# Substitutions in a minibinder against KstR2

The target was the HTH-type transcriptional repressor KstR2 from Myxococcales.

Target sequence: MRVDELARDVGISKRTLYEQFRTKEDMARKALARRLERLRGGVDRLVATGGDESDQLREVMLLICRVYAKAQPAFHQDLESTPSLTELVAASRRDSFSKIEAVIRSGIDNGRFRADLDPRLVQRSLVAAVEGVLRPEILAEDGVTLDHAFQAILDLILNGLSRPV

Starting binder sequence: SMKRPKELLKFLMSLTKDFKKDVKFYFEDNPEKMKKAQKLIDKFEKEIKKAQKDDKITQKDVQKLFLKFFDVMKKVLKLLD

Predicted structure:
């Protein structure tokens, strides 16, 4: 819908319509920011609890997946066209990826994970596998749920990280 | 070109229904505020439906309904605070 056509057809100024687009963007941004802050807090709590890095990595990845999966209906179309929203997601992704890398590094340092792998490369590989395989169109065609495919990828990576000598 | 009032009401109903879907997402973790937002939207939907049944509805009447929709959006935005 073109703004100038709508303004003319309804008899409302373009300025008034532009203010409503900003109102809609503000609502989306506040809702997304709150959801992403809860994700950040949840990840920080999982990492701070300590313990087995394999369990930490599993729980962190599950939390990230669930948060982004639940954001799908209202934000997908708006995210592609709204820089302030894409910037929020990008910042949240950088923060999450940094923490995933740190958990992998901690597991290597503590002898939980094999020491011959680069933590940053492992983190990038894990994220790439999740994002590349868990596309809705592929999952729907194959009859595989998101949870099932995600668990399979996570198990593969965690088994590779924990391989005994 | 100028669209007929009934066509604009149909478009306004479509916008209102899309906004109702968005509200489910915005308030997913706050059921009480979600119910408040949905009640505001449902009440406004009833006003649109009443206007759609009015054979004498004017362009000015439709304009007032669009402005009221924007007011409903602002009220919902305040619930996100």
């Amino acid at each position: 819908m073109r703004v100038d056509e709508l303004a003319r057809d309804v008899g409302i100024s373009k300025r008034t319509l532009y203010e409503q687009f900003r109102t809609k963007e503000d609502m989306a941004r506040k809702a997304l920011a709150r959801r992403l802050e809860r994700l950040r807090g949840g990840v920080d709590r999982l990492v701070a609890t300590g313990g087995d890095e394999s369990d930490q990595l599993r729980e962190v990845m599950l939390l990230i997946c669930r948060v982004y999966a639940k954001a799908q209906p209202a934000f997908h179309q708006d995210l592609e066209s709204t820089p302030s929203l894409t910037e929020l997601v990008a910042a949240s992704r950088r923060d999450s990826f940094s923490k995933i890398e740190a958990v992998i590094r901690s597991g290597i340092d503590n002898g939980r994970f094999r020491a011959d792998l680069d933590p940053r490369l492992v983190q990038r590989s894990l994220v790439a596998a999740v994002e590349g395989v868990l596309r809705p169109e592929i999952l729907a065609e194959d009859g595989v749920t998101l949870d099932h495919a995600f668990q399979a990828i996570l198990d593969l990576i965690l088994n590779g990280l924990s391989r005994p000598v | 070109s100028m669209k007929r009032p009934k066509e604009l009401l149909k478009f306004l109903m479509s916008l209102t229904k899309d906004f109702k879907k968005d509200v489910k997402f915005y308030f997913e973790d706050n059921p009480e505020k979600m119910k408040k937002a949905q009640k505001l939207i449902d009440k406004f939907e009833k006003e649109i439906k009443k206007a759609q049944k009015d054979d004498k509805i004017t362009q000015k009447d439709v304009q007032k309904l669009f402005l009221k929709f924007f007011d409903v959006m602002k009220k919902v935005l305040k619930l996100l605070d």

All structures and binding outcomes here were predicted by computation, and none came from an assay.

## S1R/M73F/K74E/L77F

The S1R/M73F/K74E/L77F variant was predicted to bind less tightly than the starting design. In binder helix 3, F73 kept the methionine's contacts with target K24 and M27 and added T23, while F77 met the same residues as the leucine. R1 and E74 only grazed the target. Binder F25 lost target A74, but the contacts otherwise offered little explanation.

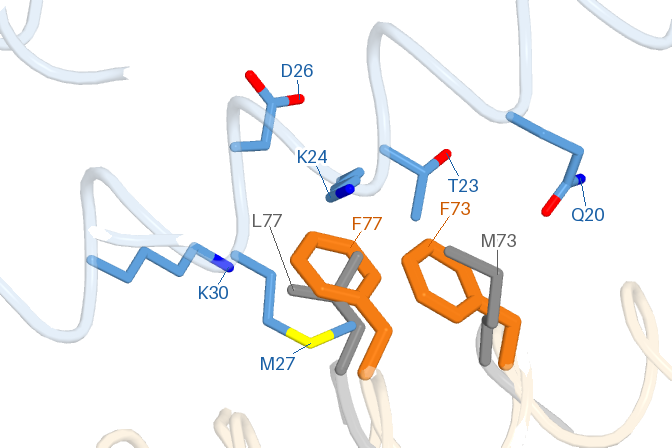
L77F and M73F, with old side chains in gray, new ones in orange, and target residues including T23, K24, D26, M27 and K30 in blue. These views use one predicted model apiece and draw its polar contacts as dashes; the text counts only contacts that most of the models share.

## D22E/E28N/F70Y/L80V

Applied to the starting design, D22E/E28N/F70Y/L80V was predicted to be highly detrimental to binding. No reliable complex emerged. Binder E28 had formed a salt bridge with target R35, and F70 had rested against target I12, T16, L17 and Q20. Losing that charge or adding a hydroxyl near those aliphatic groups may have been costly.

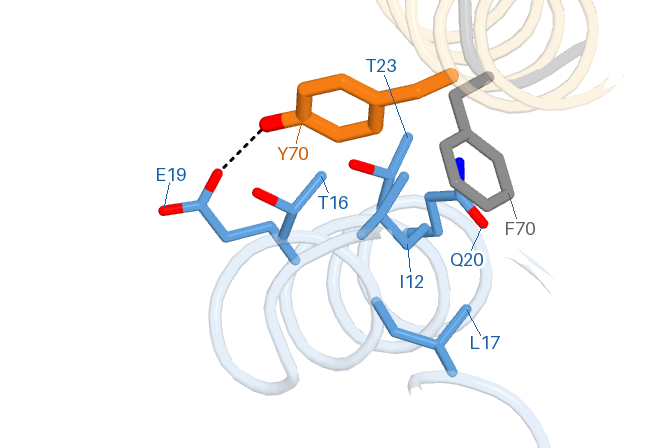
F70Y with target I12, T16, L17 and Q20.

## D22E/M73F

When D22E/M73F was modeled, the complex was destabilized. The longer E22 in binder helix 1 formed a salt bridge with target K24, which the aspartate had only brushed, and F73 still lay against target K24 and M27. These contacts did not explain the decline, though a rigid ring may have fitted less well than methionine.

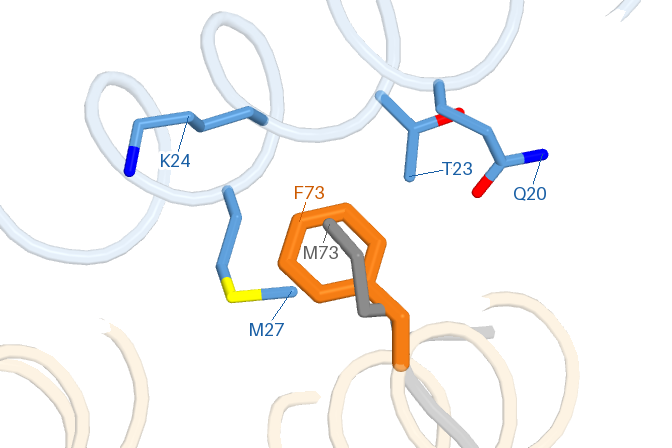
M73F with target Q20, T23, K24 and M27.

## E28R/L67M

Predicted binding with E28R/L67M worsened. In the binder's loop, R28 replaced the salt bridge to target R35 with a close, probably repulsive approach of like charges, although binder D29 took up a bridge to R35. In helix 3, M67 touched target T16 instead of I12, and nearby Q63 lost its hydrogen bond to the target V10 backbone.

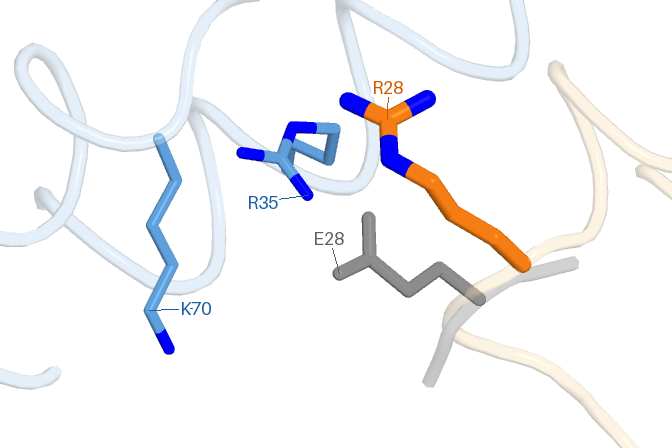
E28R with target R35 and K70.

## M2L/K3A/D22S/Y26L

In the model, the M2L/K3A/D22S/Y26L variant was impaired in binding. Binder Y26, in helix 1, had covered target M27, A28, A31 and F75, whereas leucine reached only A28. That lost hydrophobic surface may have outweighed the closer contact of L2 with target R8 and D9 and a backbone hydrogen bond from A3 to D9. S22 remained marginal.

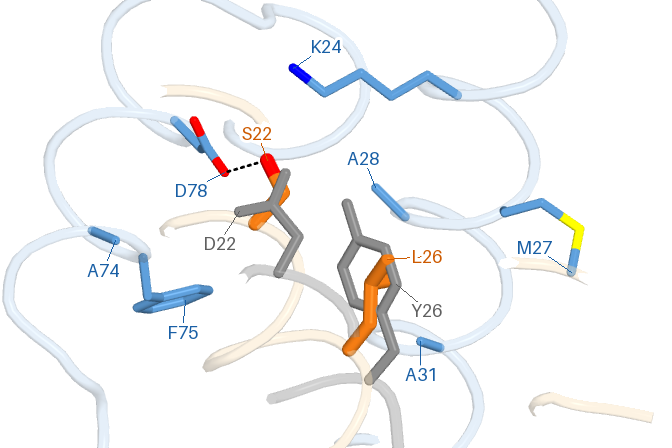
Y26L and D22S with target K24, M27, A28, A31, A74 and F75.

## F66L/F70Y

Against the starting design, F66L/F70Y likely lost on predicted binding. In binder helix 3, L66 kept target L6 but exchanged V10 for A7 and I12. Y70 left target I12, T16 and L17 and lay against E19 and Q20. Both variants with Y70 had now declined, suggesting that this patch preferred a fully nonpolar ring.

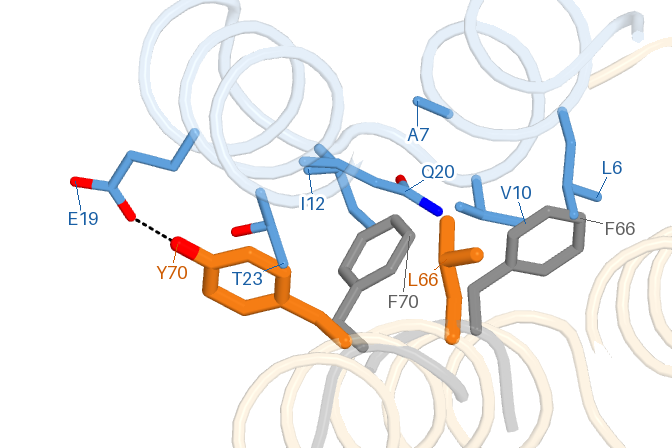
F70Y and F66L with target L6, A7, V10, I12, E19 and Q20.

## M2Y/F25H/Y26M/L67T

The M2Y/F25H/Y26M/L67T variant was predicted to bind far less tightly than the starting design. It could not be placed on the target with confidence. Binder F25 and Y26 had both met target F75, and L67 had covered target I12. Altering these hydrophobic contacts together plausibly removed too much support.

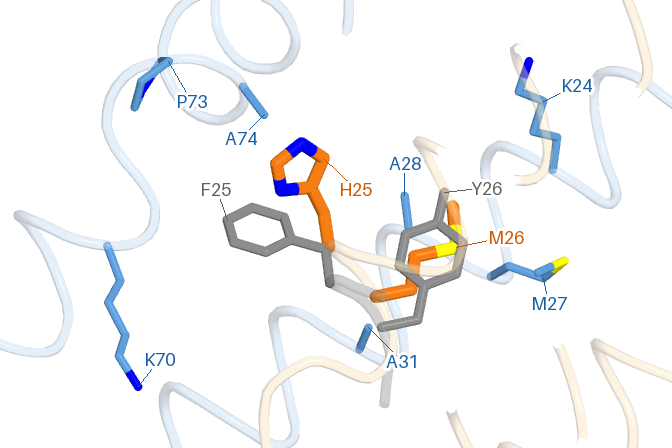
Y26M and F25H with target M27, A28, A31, K70 and A74.

## F25M/Q59D

F25M/Q59D was predicted to be detrimental to binding. Binder M25 kept target F75 and added Q72, but gave up K70, A71 and A74. In helix 3, Q59 had hydrogen-bonded to the backbone of target D9, whereas D59 made no lasting contact. Aspartate is shorter, lacks the amide donor and may have been repelled by D9.

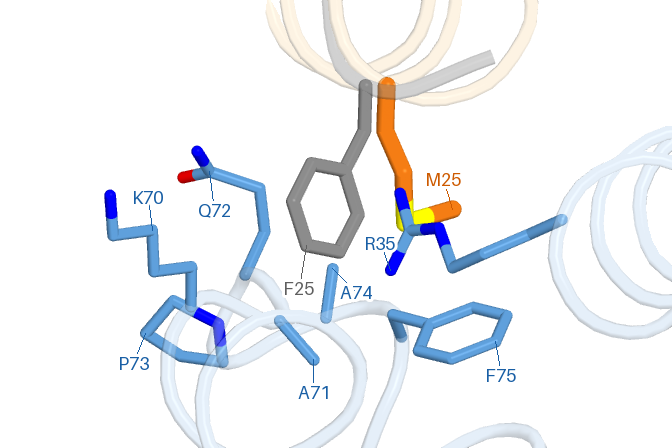
F25M with target K70, A71, Q72, A74 and F75.

## Y26W/Q63Y

When Y26W/Q63Y was modeled, the complex was strongly destabilized. No dependable binding arrangement was found. Binder Q63, in helix 3, had hydrogen-bonded to the backbone of target V10 and G11, a geometry tyrosine was unlikely to reproduce. Tryptophan may also have been too bulky for the Y26 site.

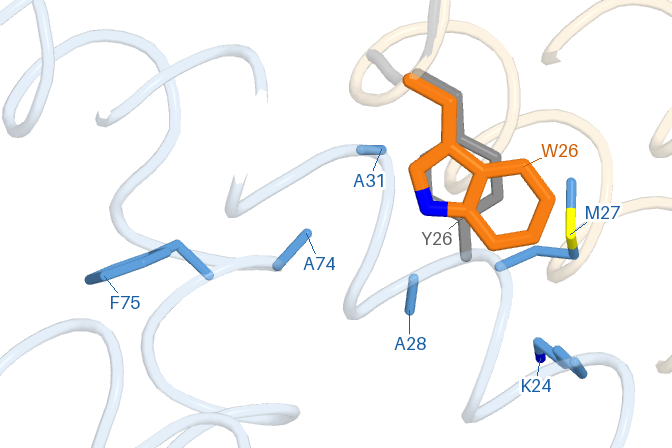
Y26W with target M27, A28, A31 and F75.

## R4K/L67F/K74Q/V76L

Predicted binding with R4K/L67F/K74Q/V76L improved, and this variant became the best design so far. In binder helix 3, Q74 hydrogen-bonded to target T23, which the lysine had only skimmed. F67 and L76 kept their respective target partners, I12 and M27, with larger side chains that may have fitted more snugly. K4 made no persistent contact, while binder D22 gained a salt bridge to target K24. No substitution could be credited alone.

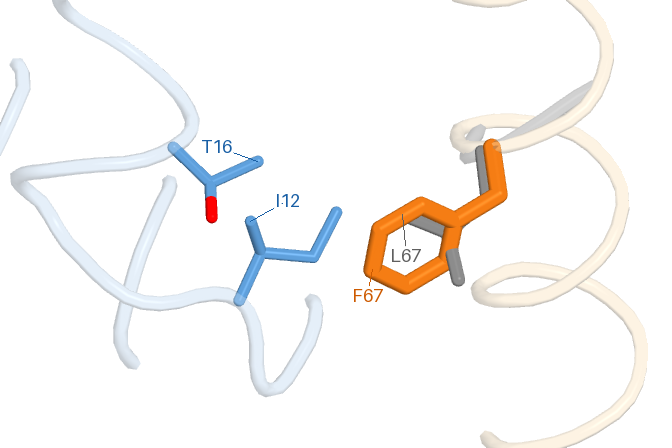
L67F with target I12 and T16.

## E28M/M73E/Q74D/L77F

Binding-wise, the E28M/M73E/Q74D/L77F variant was predicted to be impaired relative to the best design so far. The binder sat differently on the target. M28 lost the salt bridges to target R35 and K70, while E73 and D74 left the T23 region and paired with R35. F77 moved to target A31, R35 and F75. The new charge pairs apparently did not compensate for the abandoned contacts.

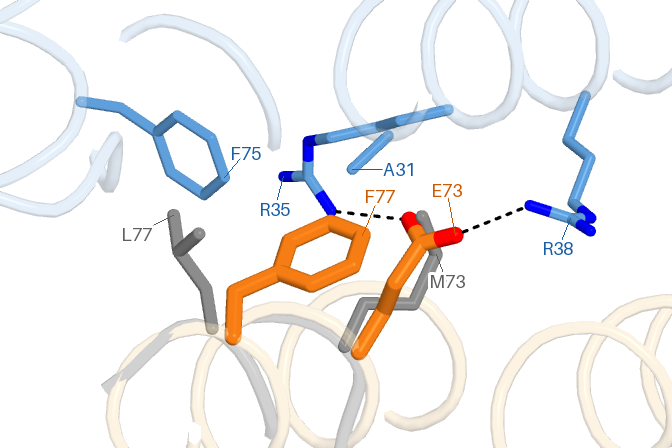
L77F and M73E with target A31, R35, R38 and F75, the old binder superimposed on the new pose.

## L15W/L77N

Against the best design so far, L15W/L77N likely won on predicted binding, and both substitutions were carried forward. Binder L15, in helix 1, had made no stable contact, but the larger tryptophan reached hydrophobic target L17 and F21. N77 stayed against target T23 and M27 and added hydrogen bonds to D26 and K30. An amide probably suited those charged neighbors better than leucine or phenylalanine, although either substitution could have driven the gain.

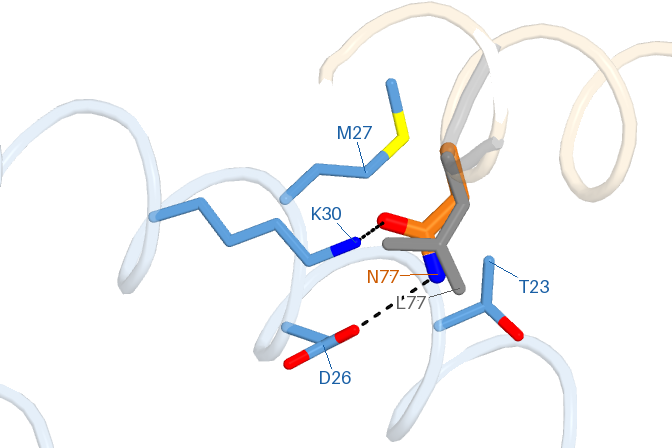
L77N with target T23, D26, M27 and K30.

## E7R/F19L/K21R/F25T

The E7R/F19L/K21R/F25T variant was predicted to bind more tightly than the best design so far, and replaced it. All four substitutions lay in binder helix 1. Unlike the glutamate, R7 formed a salt bridge with target D9 and touched M1. L19 met target K24 instead of M27, and R21 brushed target P73.

T25 kept target F75 and gained A74 while giving up A31, R35 and A71, so a ring was not essential there. Binder Y26 gained a hydrogen bond to target K24. The new polar contacts may have contributed to the improvement.

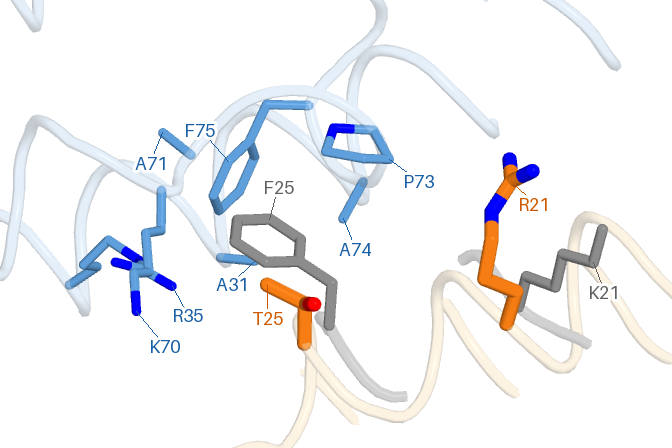
F25T and K21R with target A31, R35, A71, P73, A74 and F75.

## L8S/L19V/R21E/D29M

Applied to the best design so far, L8S/L19V/R21E/D29M was predicted to be roughly neutral for binding, and was not kept. Binder S8 loosened contact with target D9 and V10, and V19 and E21 made no consistent contact. M29 traded salt bridges with target R34 and R38 for contact with R35 and R38. New hydrogen bonds, from binder T25's backbone to target R35 and from Y26 to target D78, may have offset the losses.

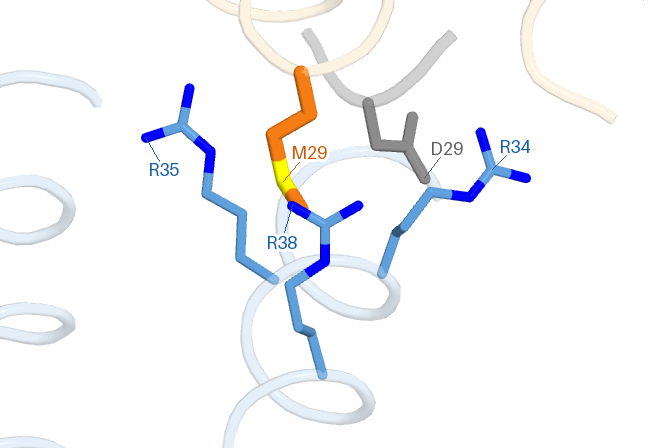
D29M with target R34, R35 and R38.

## R7Q/F67Y/M73A/Q74E

When R7Q/F67Y/M73A/Q74E was modeled, the complex was essentially unaffected, and the best design so far was retained. Binder Q7 lost the salt bridge to target D9, E74 lost the hydrogen bond to target T23, and A73 only grazed the surface. Y67 still covered target I12. The lost contacts were either dispensable or balanced by new ones, such as binder W15 against target L6.

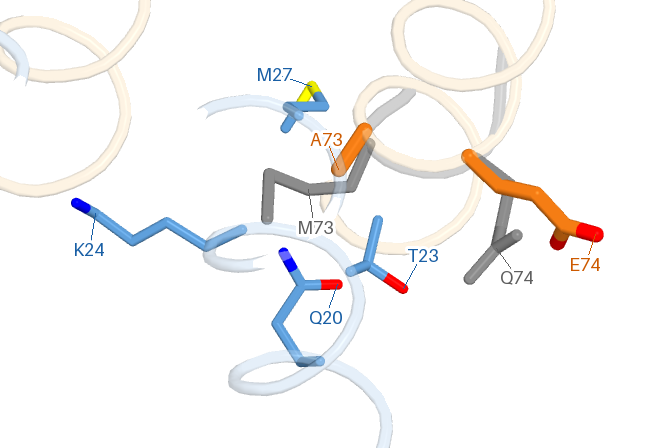
M73A and Q74E with target Q20, T23, K24 and M27.

## R21N/L80P

Predicted binding with R21N/L80P worsened. Binder N21 gave up only a glancing contact with target P73. L80 had rested on target M27 and hydrogen-bonded through its backbone to R34, and proline did neither. Proline may have distorted the end of helix 3, making it the likelier cause.

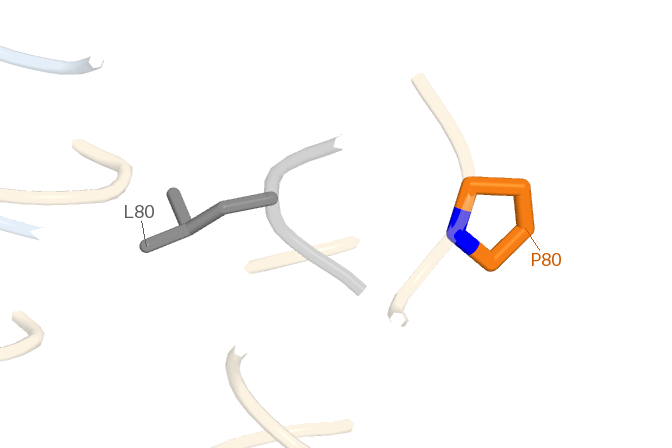
L80P, with the old binder superimposed on the new pose and no target residue near enough to draw.

## Y26D/Q63F

In the model, the Y26D/Q63F variant bound less well than the best design so far. Binder Y26 had spanned target K24, M27, A28, A31, A74 and F75, with hydrogen bonds to K24 and the A74 backbone. The small, charged aspartate retained only A31. F63 lay against target V10, G11 and I12 but could not make glutamine's hydrogen bonds. Either loss could have accounted for the decline.

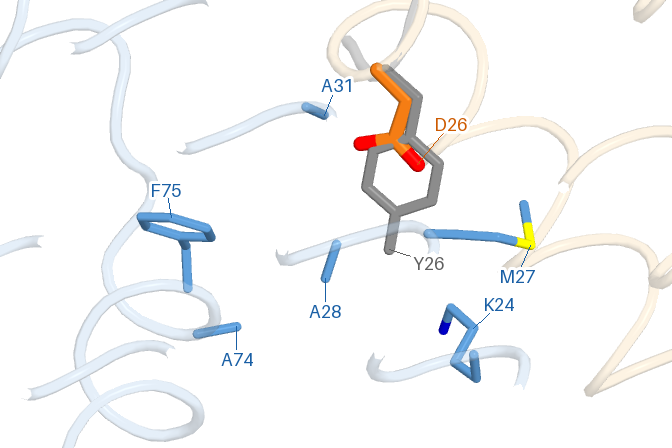
Y26D with target K24, M27, A28, A31, A74 and F75.

## K4R/Y26L

Against the best design so far, K4R/Y26L likely lost on predicted binding, by a wide margin. Binder R4 still touched target D9 but lacked the lysine's salt bridge. L26 met target M27, K30 and A31, losing F75 and the tyrosine's hydrogen bonds. Binder D18 replaced D22 as the partner of target K24. Since the starting design had also carried R4, losing the tyrosine seemed the likelier cause.

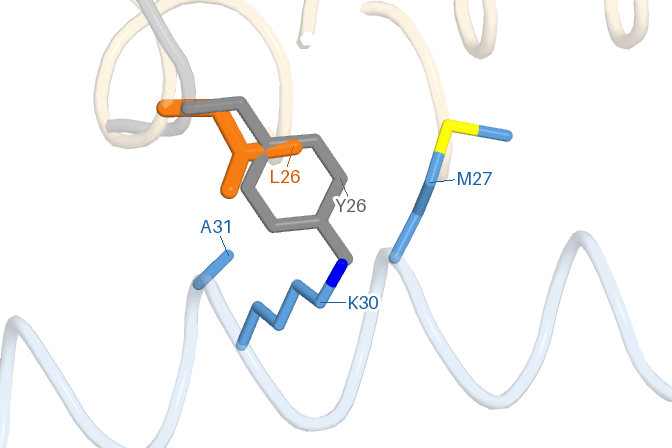
Y26L with target M27, K30 and A31, the old binder superimposed on the new pose.

## Final design

The best design overall combined R4K/L67F/K74Q/V76L, L15W/L77N and E7R/F19L/K21R/F25T. It was predicted to bind far better than the starting design, with a confidently modeled interface.

Final binder sequence: SMKKPKRLLKFLMSWTKDLKRDVKTYFEDNPEKMKKAQKLIDKFEKEIKKAQKDDKITQKDVQKLFFKFFDVMQKLNKLLD

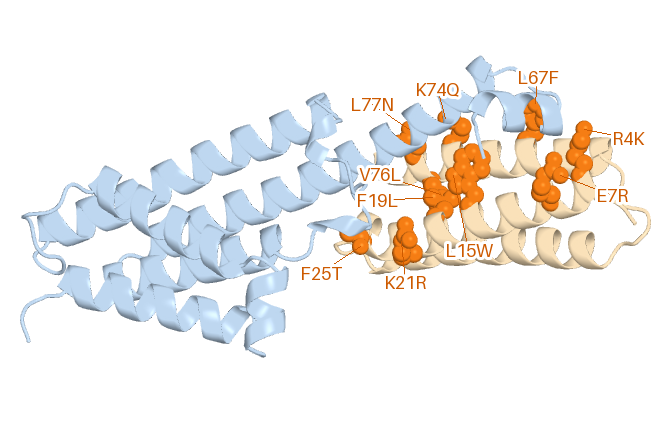
The whole final complex, with the target in pale blue, the binder in pale orange and side chains differing from the start as orange spheres.

## What the predictions favored

Every variant changed several positions, so these preferences were inferred. The most consistent was for binder Y26, whose ring covered target M27, A28, A31 and F75 while the residue also made hydrogen bonds. Every variant replacing it was predicted to bind worse.

The predictions favored large hydrophobic side chains over target L6, V10, I12, L17 and F21, supplied by binder F11, W15, F66, F67 and F70, and leucines at 76 and 80 against target M27. Amides suited the polar sites: binder Q59 and Q63 at the backbone of target D9 through G11, and N77 beside target D26 and K30.

Complementary charges surrounded these contacts: binder K4 and R7 at target D9, D22 at target K24, E28 and D29 at target R34, R35 and R38, and D81 at target K30. Every variant replacing E28 declined, whereas R7, D29 and Q74 were each replaced in variants with about the same predicted binding.

Changes to avoid, going by the predictions, were replacing Y26, reversing the charge at 28, and placing aspartate at 59, aromatic residues at 63, tyrosine at 70, phenylalanine at 73 or 77, or proline at 80.